The binder covers a surface of the target, an HK97 gp10 family phage protein from Actinomycetes, that combines an exposed strand edge, an adjoining patch rich in alanine and aromatic side chains, and a rim of charged residues. A 67-residue minibinder, it pairs its first strand with that edge and lays its helix alongside.

Target sequence: MSATLRVRGGKRLRRTLRKAGVDLKRLKAANKAAAEIAKSAAVAATPVGGPYKKAGRGRPRTGGRLKATVRSFASQRSGQIRAGNASRVPYAAPVHWGWPRTKGVQGSGIRPNPWMSTAAKATEPAWLKEYERHVDAIIDSVKGA

Starting binder sequence: MLKFHIDAFGISRDDDGNPKITVEILIKRDDGIRRYKEITAIGKTSEEADRKAQEKIQKAIDEFDNE

Modelled complex:
Amino acid sequence: MSATLRVRGGKRLRRTLRKAGVDLKRLKAANKAAAEIAKSAAVAATPVGGPYKKAGRGRPRTGGRLKATVRSFASQRSGQIRAGNASRVPYAAPVHWGWPRTKGVQGSGIRPNPWMSTAAKATEPAWLKEYERHVDAIIDSVKGA
Amino acid sequence: MLKFHIDAFGISRDDDGNPKITVEILIKRDDGIRRYKEITAIGKTSEEADRKAQEKIQKAIDEFDNE
Repeated sequence: MSATLRVRGGKRLRRTLRKAGVDLKRLKAANKAAAEIAKSAAVAATPVGGPYKKAGRGRPRTGGRLKATVRSFASQRSGQIRAGNASRVPYAAPVHWGWPRTKGVQGSGIRPNPWMSTAAKATEPAWLKEYERHVDAIIDSVKGA
Repeated sequence: MLKFHIDAFGISRDDDGNPKITVEILIKRDDGIRRYKEITAIGKTSEEADRKAQEKIQKAIDEFDNE
């Protein structure tokens, strides 16, 4: 049974497991475990010294703020990593995609650093393997071995 | 003057395993009116999804400027 079929058939997998009486919370756990792997890499790769490093009074303020917003989430359908916080860290997307210079605004341009996408891509073999391990265990439990 | 903030963005996969990006945008006008937009971009590669998301973010900003 190949990993490619499971990835391409997420809706089919959920339907099949539901018909077999499987509690789909087990898929949420699989998705969470996978997302945690991507999250760990994303946290490690999060830029430090962002836009507040030289701007405010006193000490630089960039150290861990963006990094601290990187979290994992999961549902029965998918796992996700997220970054940003509108109140305290409104600059996650500008850091990821870059920001064109605003005419007349000093320091408004930001070069792209797509660290979230890069981390998710780089860890795909690992988090996919972890996801498949969980799914294989679920399938084995239904067969009753 | 138009101001906007990105509340958060997330990276996931769709049911077929394609890279998927969601972005939550708060757009704030000079008159204090707020517009919330959520965009979704899916690509065959992470790079394609990133590019599509960036394009949709810019489109949302441009559309708000024209209202």

All structures and outcomes here come from computational prediction, not measurement, and real binding may differ. Each trial makes substitutions in the baseline, the best binder design up to that point.

What does F4K/G10S do to the starting design? The modelled interface improves, and this variant becomes the baseline. On the binder's first strand, Lys4 gives up the contact phenylalanine made with target Trp99, while Ser10 hydrogen-bonds to target Gln80 and rests against Arg82, both of which glycine only grazed. A small hydroxyl group plausibly suits these polar neighbours, though the substitutions are not tested separately.

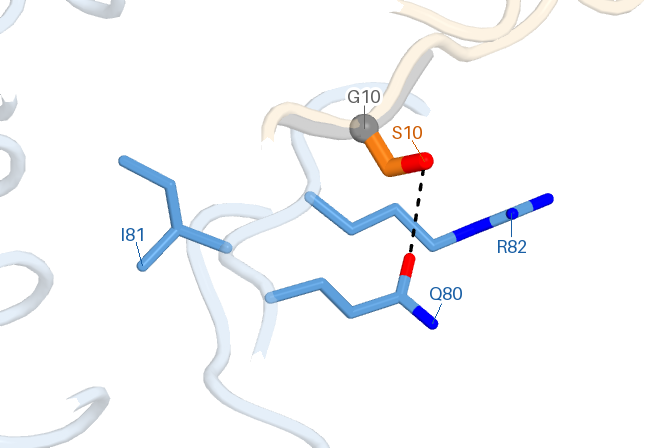
G10S, with the old residue in gray, the new one in orange, and target Gln80, Ile81 and Arg82 in blue. Throughout, dashed lines are the polar contacts of just the one model drawn; the description keeps to bonds found in a majority of the models.

How does F9Q/S12T/R13H/Q54F fare? It is strongly disfavored by the calculation, which finds no reliable placement for the binder. In the baseline, binder Phe9 reaches from the first strand into a pocket lined by target Ala83, Ala92, Ala93, His96, Trp97, Trp115 and Met116. Polar glutamine probably fits poorly there, but the other substitutions also alter contacting residues.

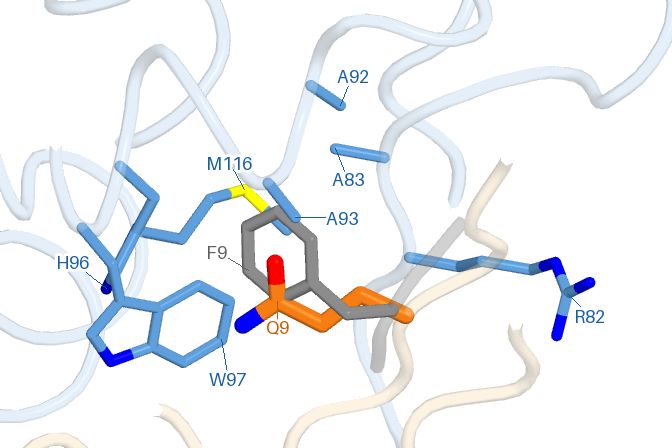
F9Q overlaid on the baseline pose, among target Ala83, His96, Trp97 and Met116.

What follows from introducing phenylalanines with I6F/I21F/Q54F? The modelled interface deteriorates sharply, and the pose becomes uncertain. Binder Ile6 had lain against target Ala93, Pro94 and Trp99, while binder Ile21, on the second strand, and Gln54, on the helix, met target Trp97. Larger rings may crowd this region, and phenylalanine cannot reproduce glutamine's hydrogen bond to the Trp97 backbone.

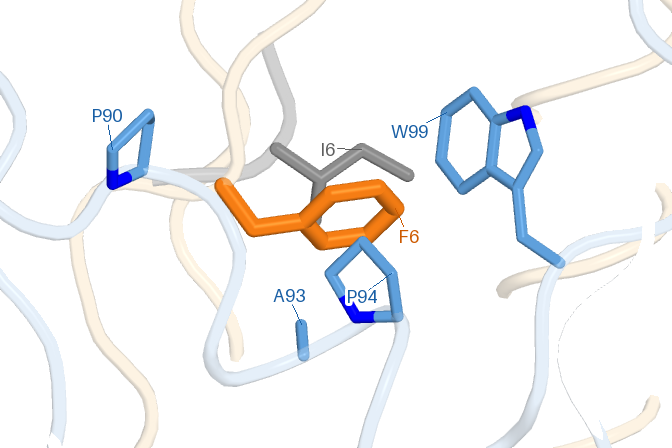
I6F beside target Pro90, Ala93, Pro94 and Trp99.

What is the effect of D7E/S10Y/E24A/D50E? It is predicted to be very damaging, leaving no trustworthy complex. Alanine cannot form the salt bridge between binder Glu24 and target Arg82, and tyrosine is far bulkier than binder Ser10. Lengthening Asp50 on the binder's helix keeps its charge but could misalign its hydrogen bonds to target His96 and Ser117.

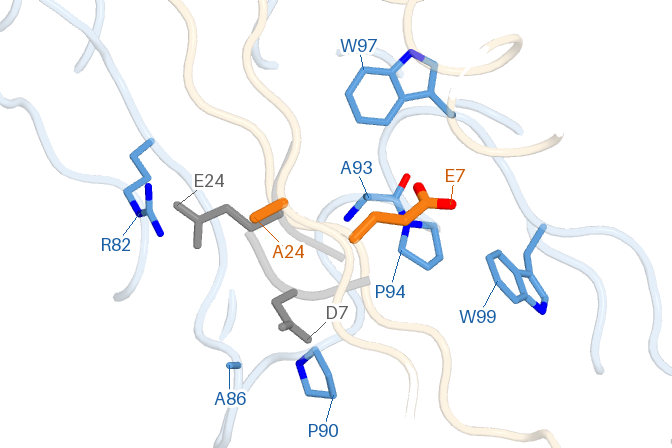
D7E and E24A overlaid on the baseline pose, near target Arg82, Ala86 and Pro90.

How does the design respond to F9M/I61T? The calculation strongly disfavors the pair and cannot settle on a binding mode. Methionine is hydrophobic but lacks the flat ring that binder Phe9 places in the pocket. Threonine also offers less nonpolar surface where Ile61, late in the binder's helix, touched target Trp99. Either change could be responsible.

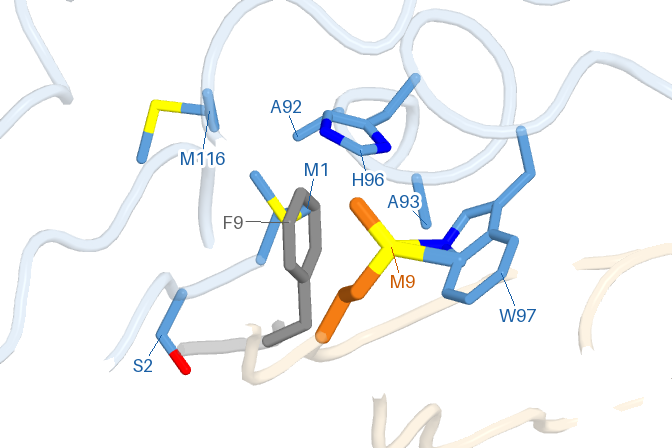
F9M with target Ala92, Ala93, His96, Trp97 and Met116.

And F9M/I11M? This too is predicted to be highly damaging, with no dependable pose. Binder Ile11 had paired its backbone with target Ile81 and leaned against Met116 and Ser117. Flexible methionines may hold the strand less well than the original side chains. The recurrence of F9M casts suspicion on it without isolating it.

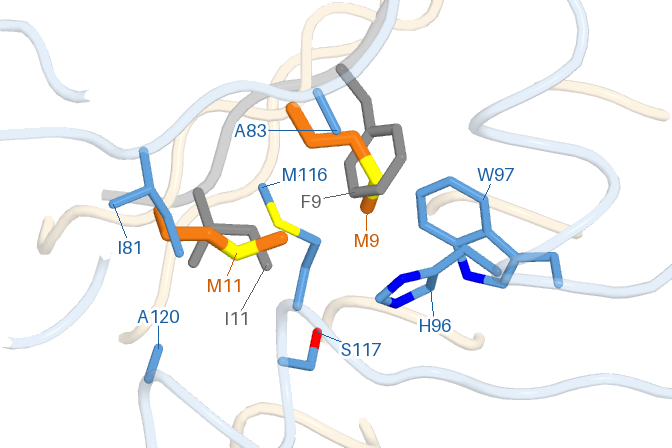
F9M and I11M overlaid on the baseline pose, near target Ile81, Trp97 and Met116.

What happens when the binder's helix receives S46D/D50F? The modelled interface deteriorates so much that the binder's position is unclear. Phenylalanine cannot supply the side-chain hydrogen bonds from binder Asp50 to target His96 and Ser117, a likely cost. Binder Asp46 might attract target Lys121, which serine touched, but any such benefit is insufficient.

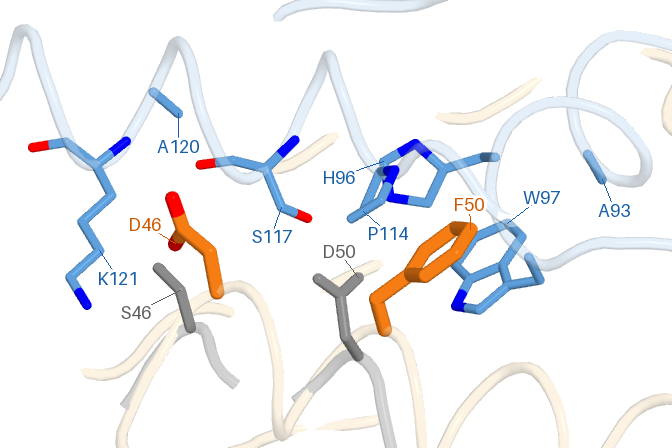
D50F and S46D overlaid on the baseline pose, near target His96, Trp97, Ser117 and Lys121.

Where does D15S/A53L/Q54E lead? It is heavily disfavored by the calculation, and no credible arrangement emerges. Asp15, in a binder loop, had formed salt bridges with target Arg14 and Arg77, which neutral serine cannot do. The helix substitutions add bulk and charge where binder Ala53 and Gln54 met target Trp97, and may disturb that fit too.

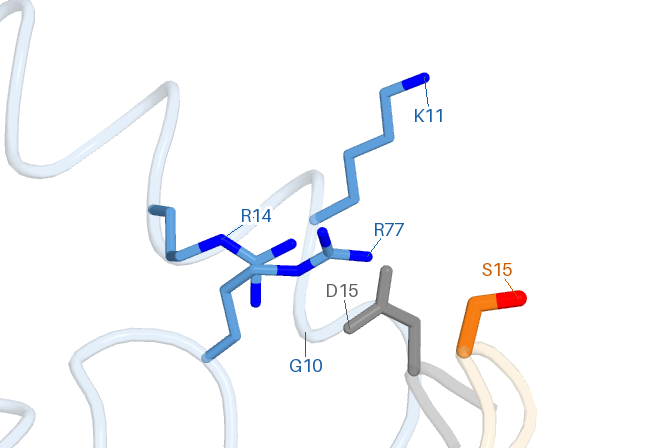
D15S overlaid on the baseline pose, with target Gly10, Lys11, Arg14 and Arg77.

What comes of D15Y/E24I? The prediction is severe damage, with the binding mode unresolved. Both substitutions remove acids that faced arginines: binder Asp15 paired with target Arg14 and Arg77, and binder Glu24 with target Arg82. Uncharged bulk appears to be a poor replacement for complementary charge at one or both sites.

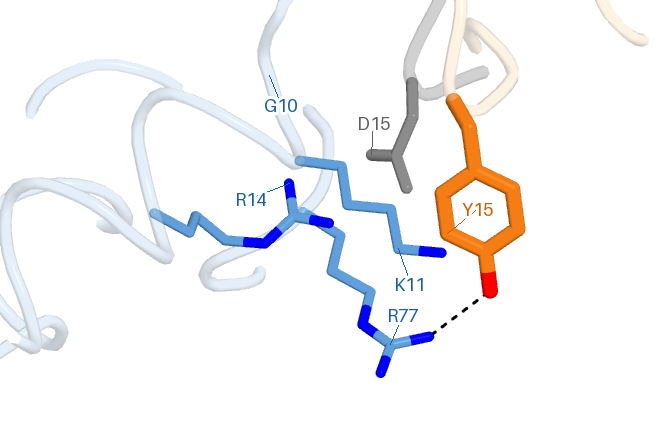
D15Y beside target Gly10, Lys11, Arg14 and Arg77.

How does F9I/E47R compare with the baseline? It is strongly disfavored, although the calculation still places the binder. Binder Ile9 keeps the backbone hydrogen bond to target Ala83 but loses the packing against Ala83, Trp115 and Met116, suggesting an underfilled pocket. On the binder's helix, Arg47 makes no lasting contact, whereas glutamate formed a salt bridge with target Lys121.

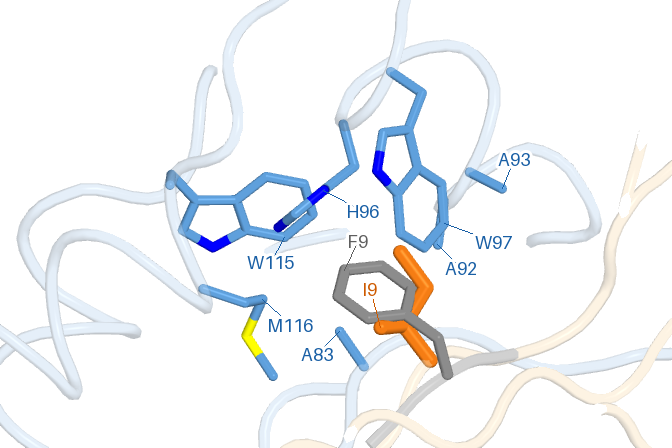
F9I among target Ala83, His96, Trp97, Trp115 and Met116.

What does H5W/R13A change? The modelled interface deteriorates greatly. Binder Trp5 touches target Pro90 just as histidine did, while Ala13, at the other end of the same strand, loses arginine's salt bridge to target Glu124 and its contact with Trp127. That shortening seems the likelier cause, although binder Asp50 also loses its hydrogen bond to target His96.

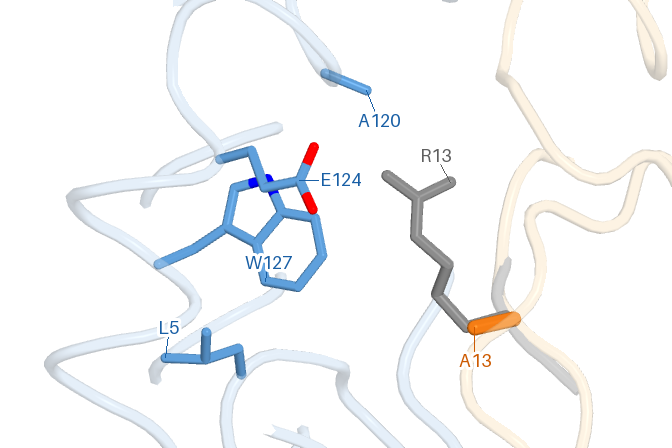
R13A with target Leu5, Ala120, Glu124 and Trp127.

What about R13K/D15P? The pair is predicted to be very damaging and yields no reliable complex. Lysine preserves the charge at binder position 13. Proline at 15, however, has neither an acid for the target's arginines nor a backbone amide hydrogen, and could upset the loop's hydrogen bonding with target Gly9 and Gly10.

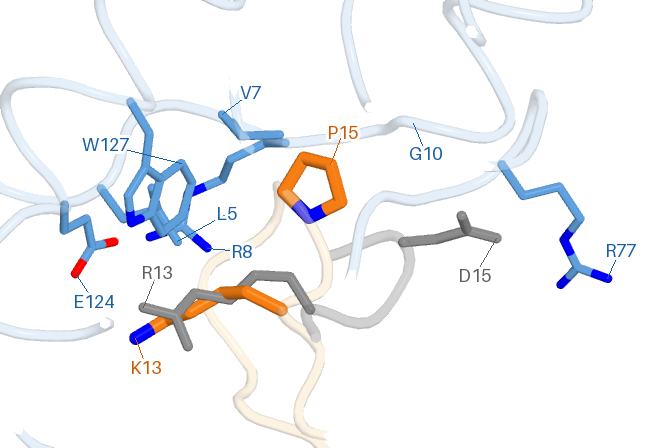
D15P and R13K overlaid on the baseline pose, near target Gly10, Arg77, Glu124 and Trp127.

How is D7V/S10K/R13K/S46E received? The calculation disfavors it by a wide margin and leaves the pose in doubt. Lysine at binder position 10 would put positive charge beside target Arg82, where serine had rested. Repulsion is one possibility, but without dependable new contacts the cause remains open.

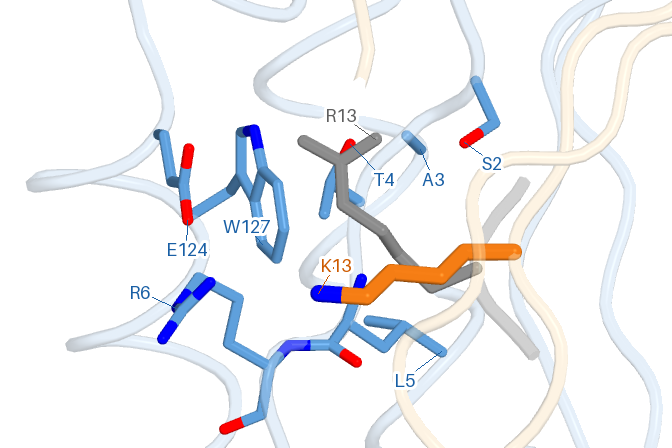
R13K near target Leu5, Glu124 and Trp127.

What results from D7S/P19Y/I25L/S46I? It is predicted to be advantageous, and all four substitutions enter the baseline. On the binder's second strand, Tyr19 hydrogen-bonds to target Glu124 and lies against Trp127, where proline had no regular partner. Binder Ile46 extends serine's contact with target Lys121 to Ser117 and Ala120. Binder Ser7 only brushes the target, and Leu25 makes no sustained contact.

Meanwhile, binder Arg13 loses its salt bridge to target Glu124 but gains a backbone hydrogen bond with Gly79 and contact with Leu128. Broader coverage of this helical part of the target may explain the gain.

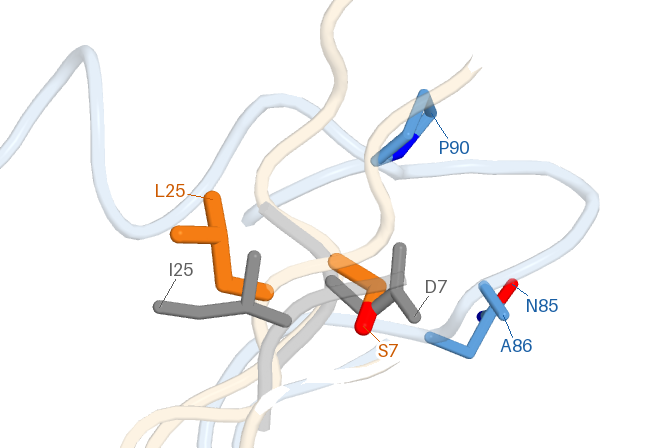
D7S and I25L with target Asn85, Ala86 and Pro90.

What difference does D16W/I57L make? It is predicted to be tolerated, with essentially no change, so the baseline stays. In the binder's loop, Trp16 trades aspartate's hydrogen bond to the backbone of target Gly10 for contact with Gly9. Binder Leu57 meets target Trp97 as isoleucine did. These exchanges seem roughly to balance, even though binder Asp50 loses a backbone hydrogen bond to that tryptophan.

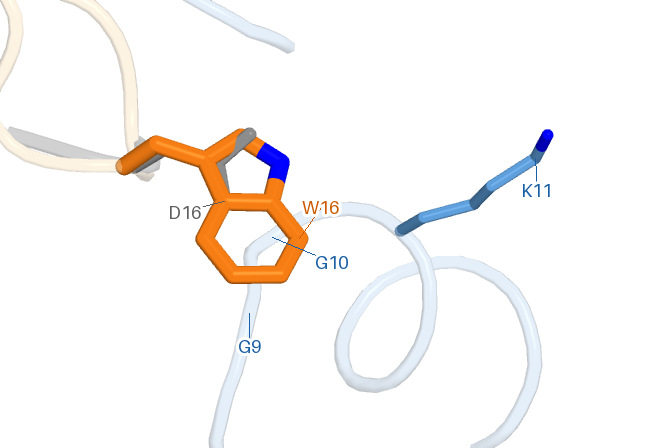
D16W beside target Gly9, Gly10 and Lys11.

How does K3E/R13K/D15K/Y19A turn out? The modelled interface deteriorates markedly. Binder Glu3 and Lys13 gain salt bridges with target Arg57 and Glu124, respectively, but binder Ala19 loses tyrosine's contacts with target Glu124 and Trp127. Binder Lys15, its charge reversed, only skims target Gly10, Arg14 and Arg77, which aspartate had engaged. The new salt bridges apparently cannot repay these losses.

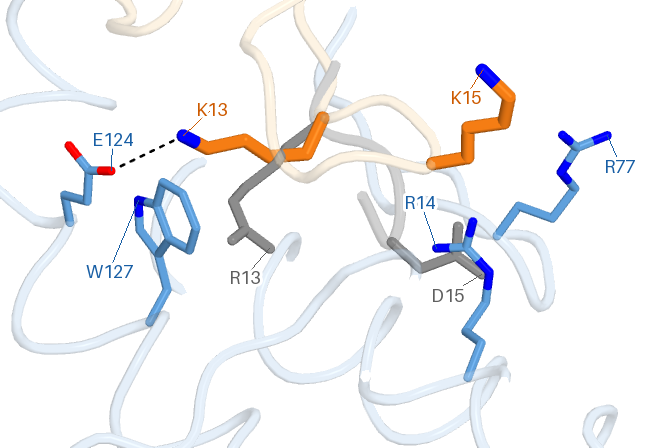
D15K and R13K near target Arg14, Arg77, Glu124 and Trp127, with the baseline binder overlaid on the new pose.

What does the calculation make of F9I/R13A/D50T? It disfavors the set. Binder Ile9 again falls short of target Trp115 and Met116, and binder Ala13 retains contact with target Trp127 but not Leu128. Binder Thr50 still hydrogen-bonds to target Ser117, but no longer to His96 or Trp97. The setback is milder than in earlier trials containing F9I or R13A, perhaps because this baseline has more support elsewhere.

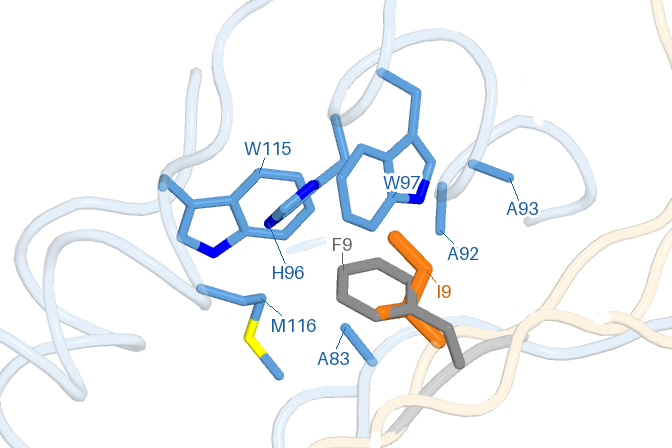
F9I surrounded by target Ala92, Ala93, His96, Trp97, Trp115 and Met116.

What does H5I/A8E/Q58F bring? It is favored by the calculation and becomes the baseline. On the binder's first strand, Glu8 keeps alanine's contact with target Gly84 and adds salt bridges to Arg71 and Arg82. Binder Ile5 settles against target Pro94 and Trp99, whereas histidine scarcely reached Pro90. On the binder's helix, Phe58 meets target Pro100, where glutamine had no consistent contact. Each side chain matches its surroundings chemically, so all may contribute.

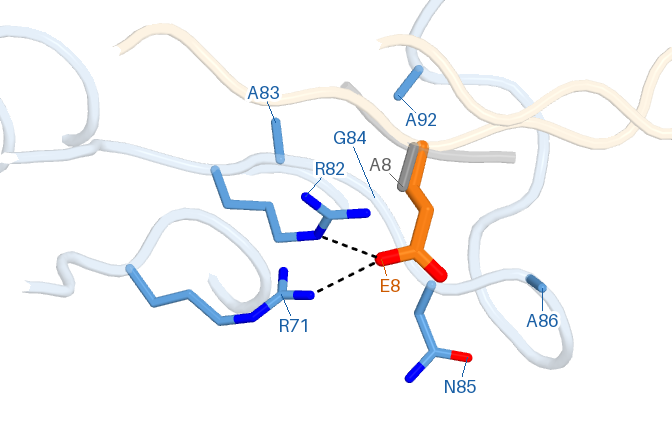
A8E with target Arg71, Arg82 and Gly84.

How does I5V/I11Y/E47N perform? It is predicted to be highly damaging. Binder Val5 no longer reaches target Pro94, and binder Asn47 replaces the salt bridge to target Lys121 with a hydrogen bond. Binder Tyr11 adds contacts with target His96 and Trp97, yet binder Asp50 and Ser7 lose their hydrogen bonds to target His96 and Ala92, respectively. The larger ring may displace its neighbours, so added contact need not mean a better fit.

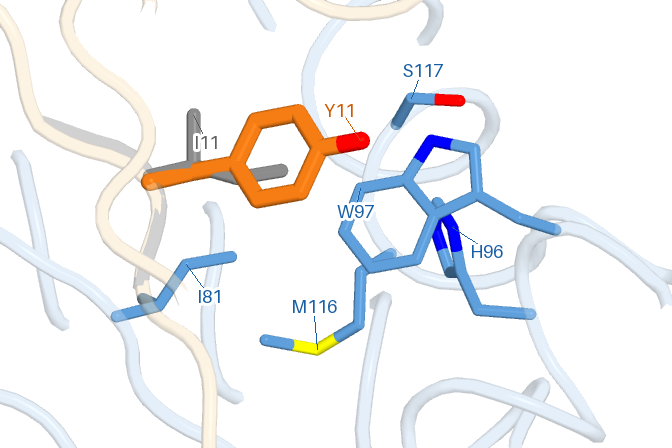
I11Y among target Ile81, His96, Trp97, Met116 and Ser117.

The best design overall combines F4K/G10S, D7S/P19Y/I25L/S46I and H5I/A8E/Q58F. The calculation strongly favors it over the start and predicts its interface with confidence.

Final binder sequence: MLKKIISEFSISRDDDGNYKITVELLIKRDDGIRRYKEITAIGKTIEEADRKAQEKIFKAIDEFDNE

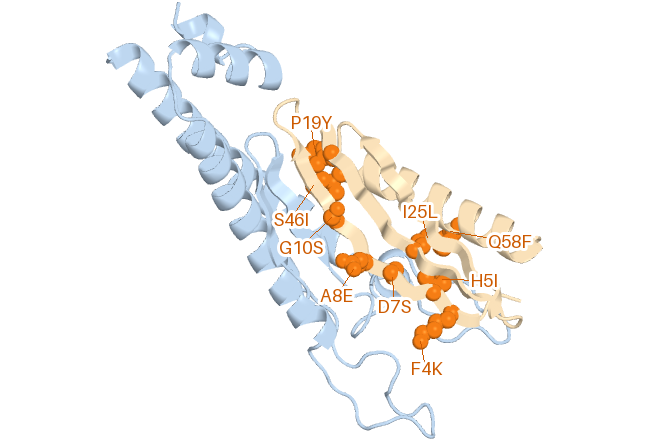
The final complex, with the target in pale blue, the binder in pale orange, and side chains that differ from the start as orange spheres.

The predictions favor a binder whose first strand pairs with the backbone of target Gly79, Ile81 and Ala83, with phenylalanine at binder position 9 filling the pocket and isoleucine at 11 beside it. Around target Trp97, they favor modest nonpolar side chains at binder positions 21, 53 and 57, together with binder Asp50 to hydrogen-bond with target His96 and Ser117.

At the rim, the preferred design presents acids at binder positions 8, 15 and 24 to the target's arginines, and another at 47 to target Lys121, while keeping a small polar residue at binder position 10. Binder Arg13 and Tyr19 cover target Trp127, and hydrophobic side chains at binder positions 5, 46 and 58 extend the contact.

Variants that remove the ring at binder position 9, replace the acids at 15, 24, 47 or 50, shorten Arg13, or add bulk around target Trp97 are disfavored. Since every trial combines substitutions, these preferences for individual positions remain inferences.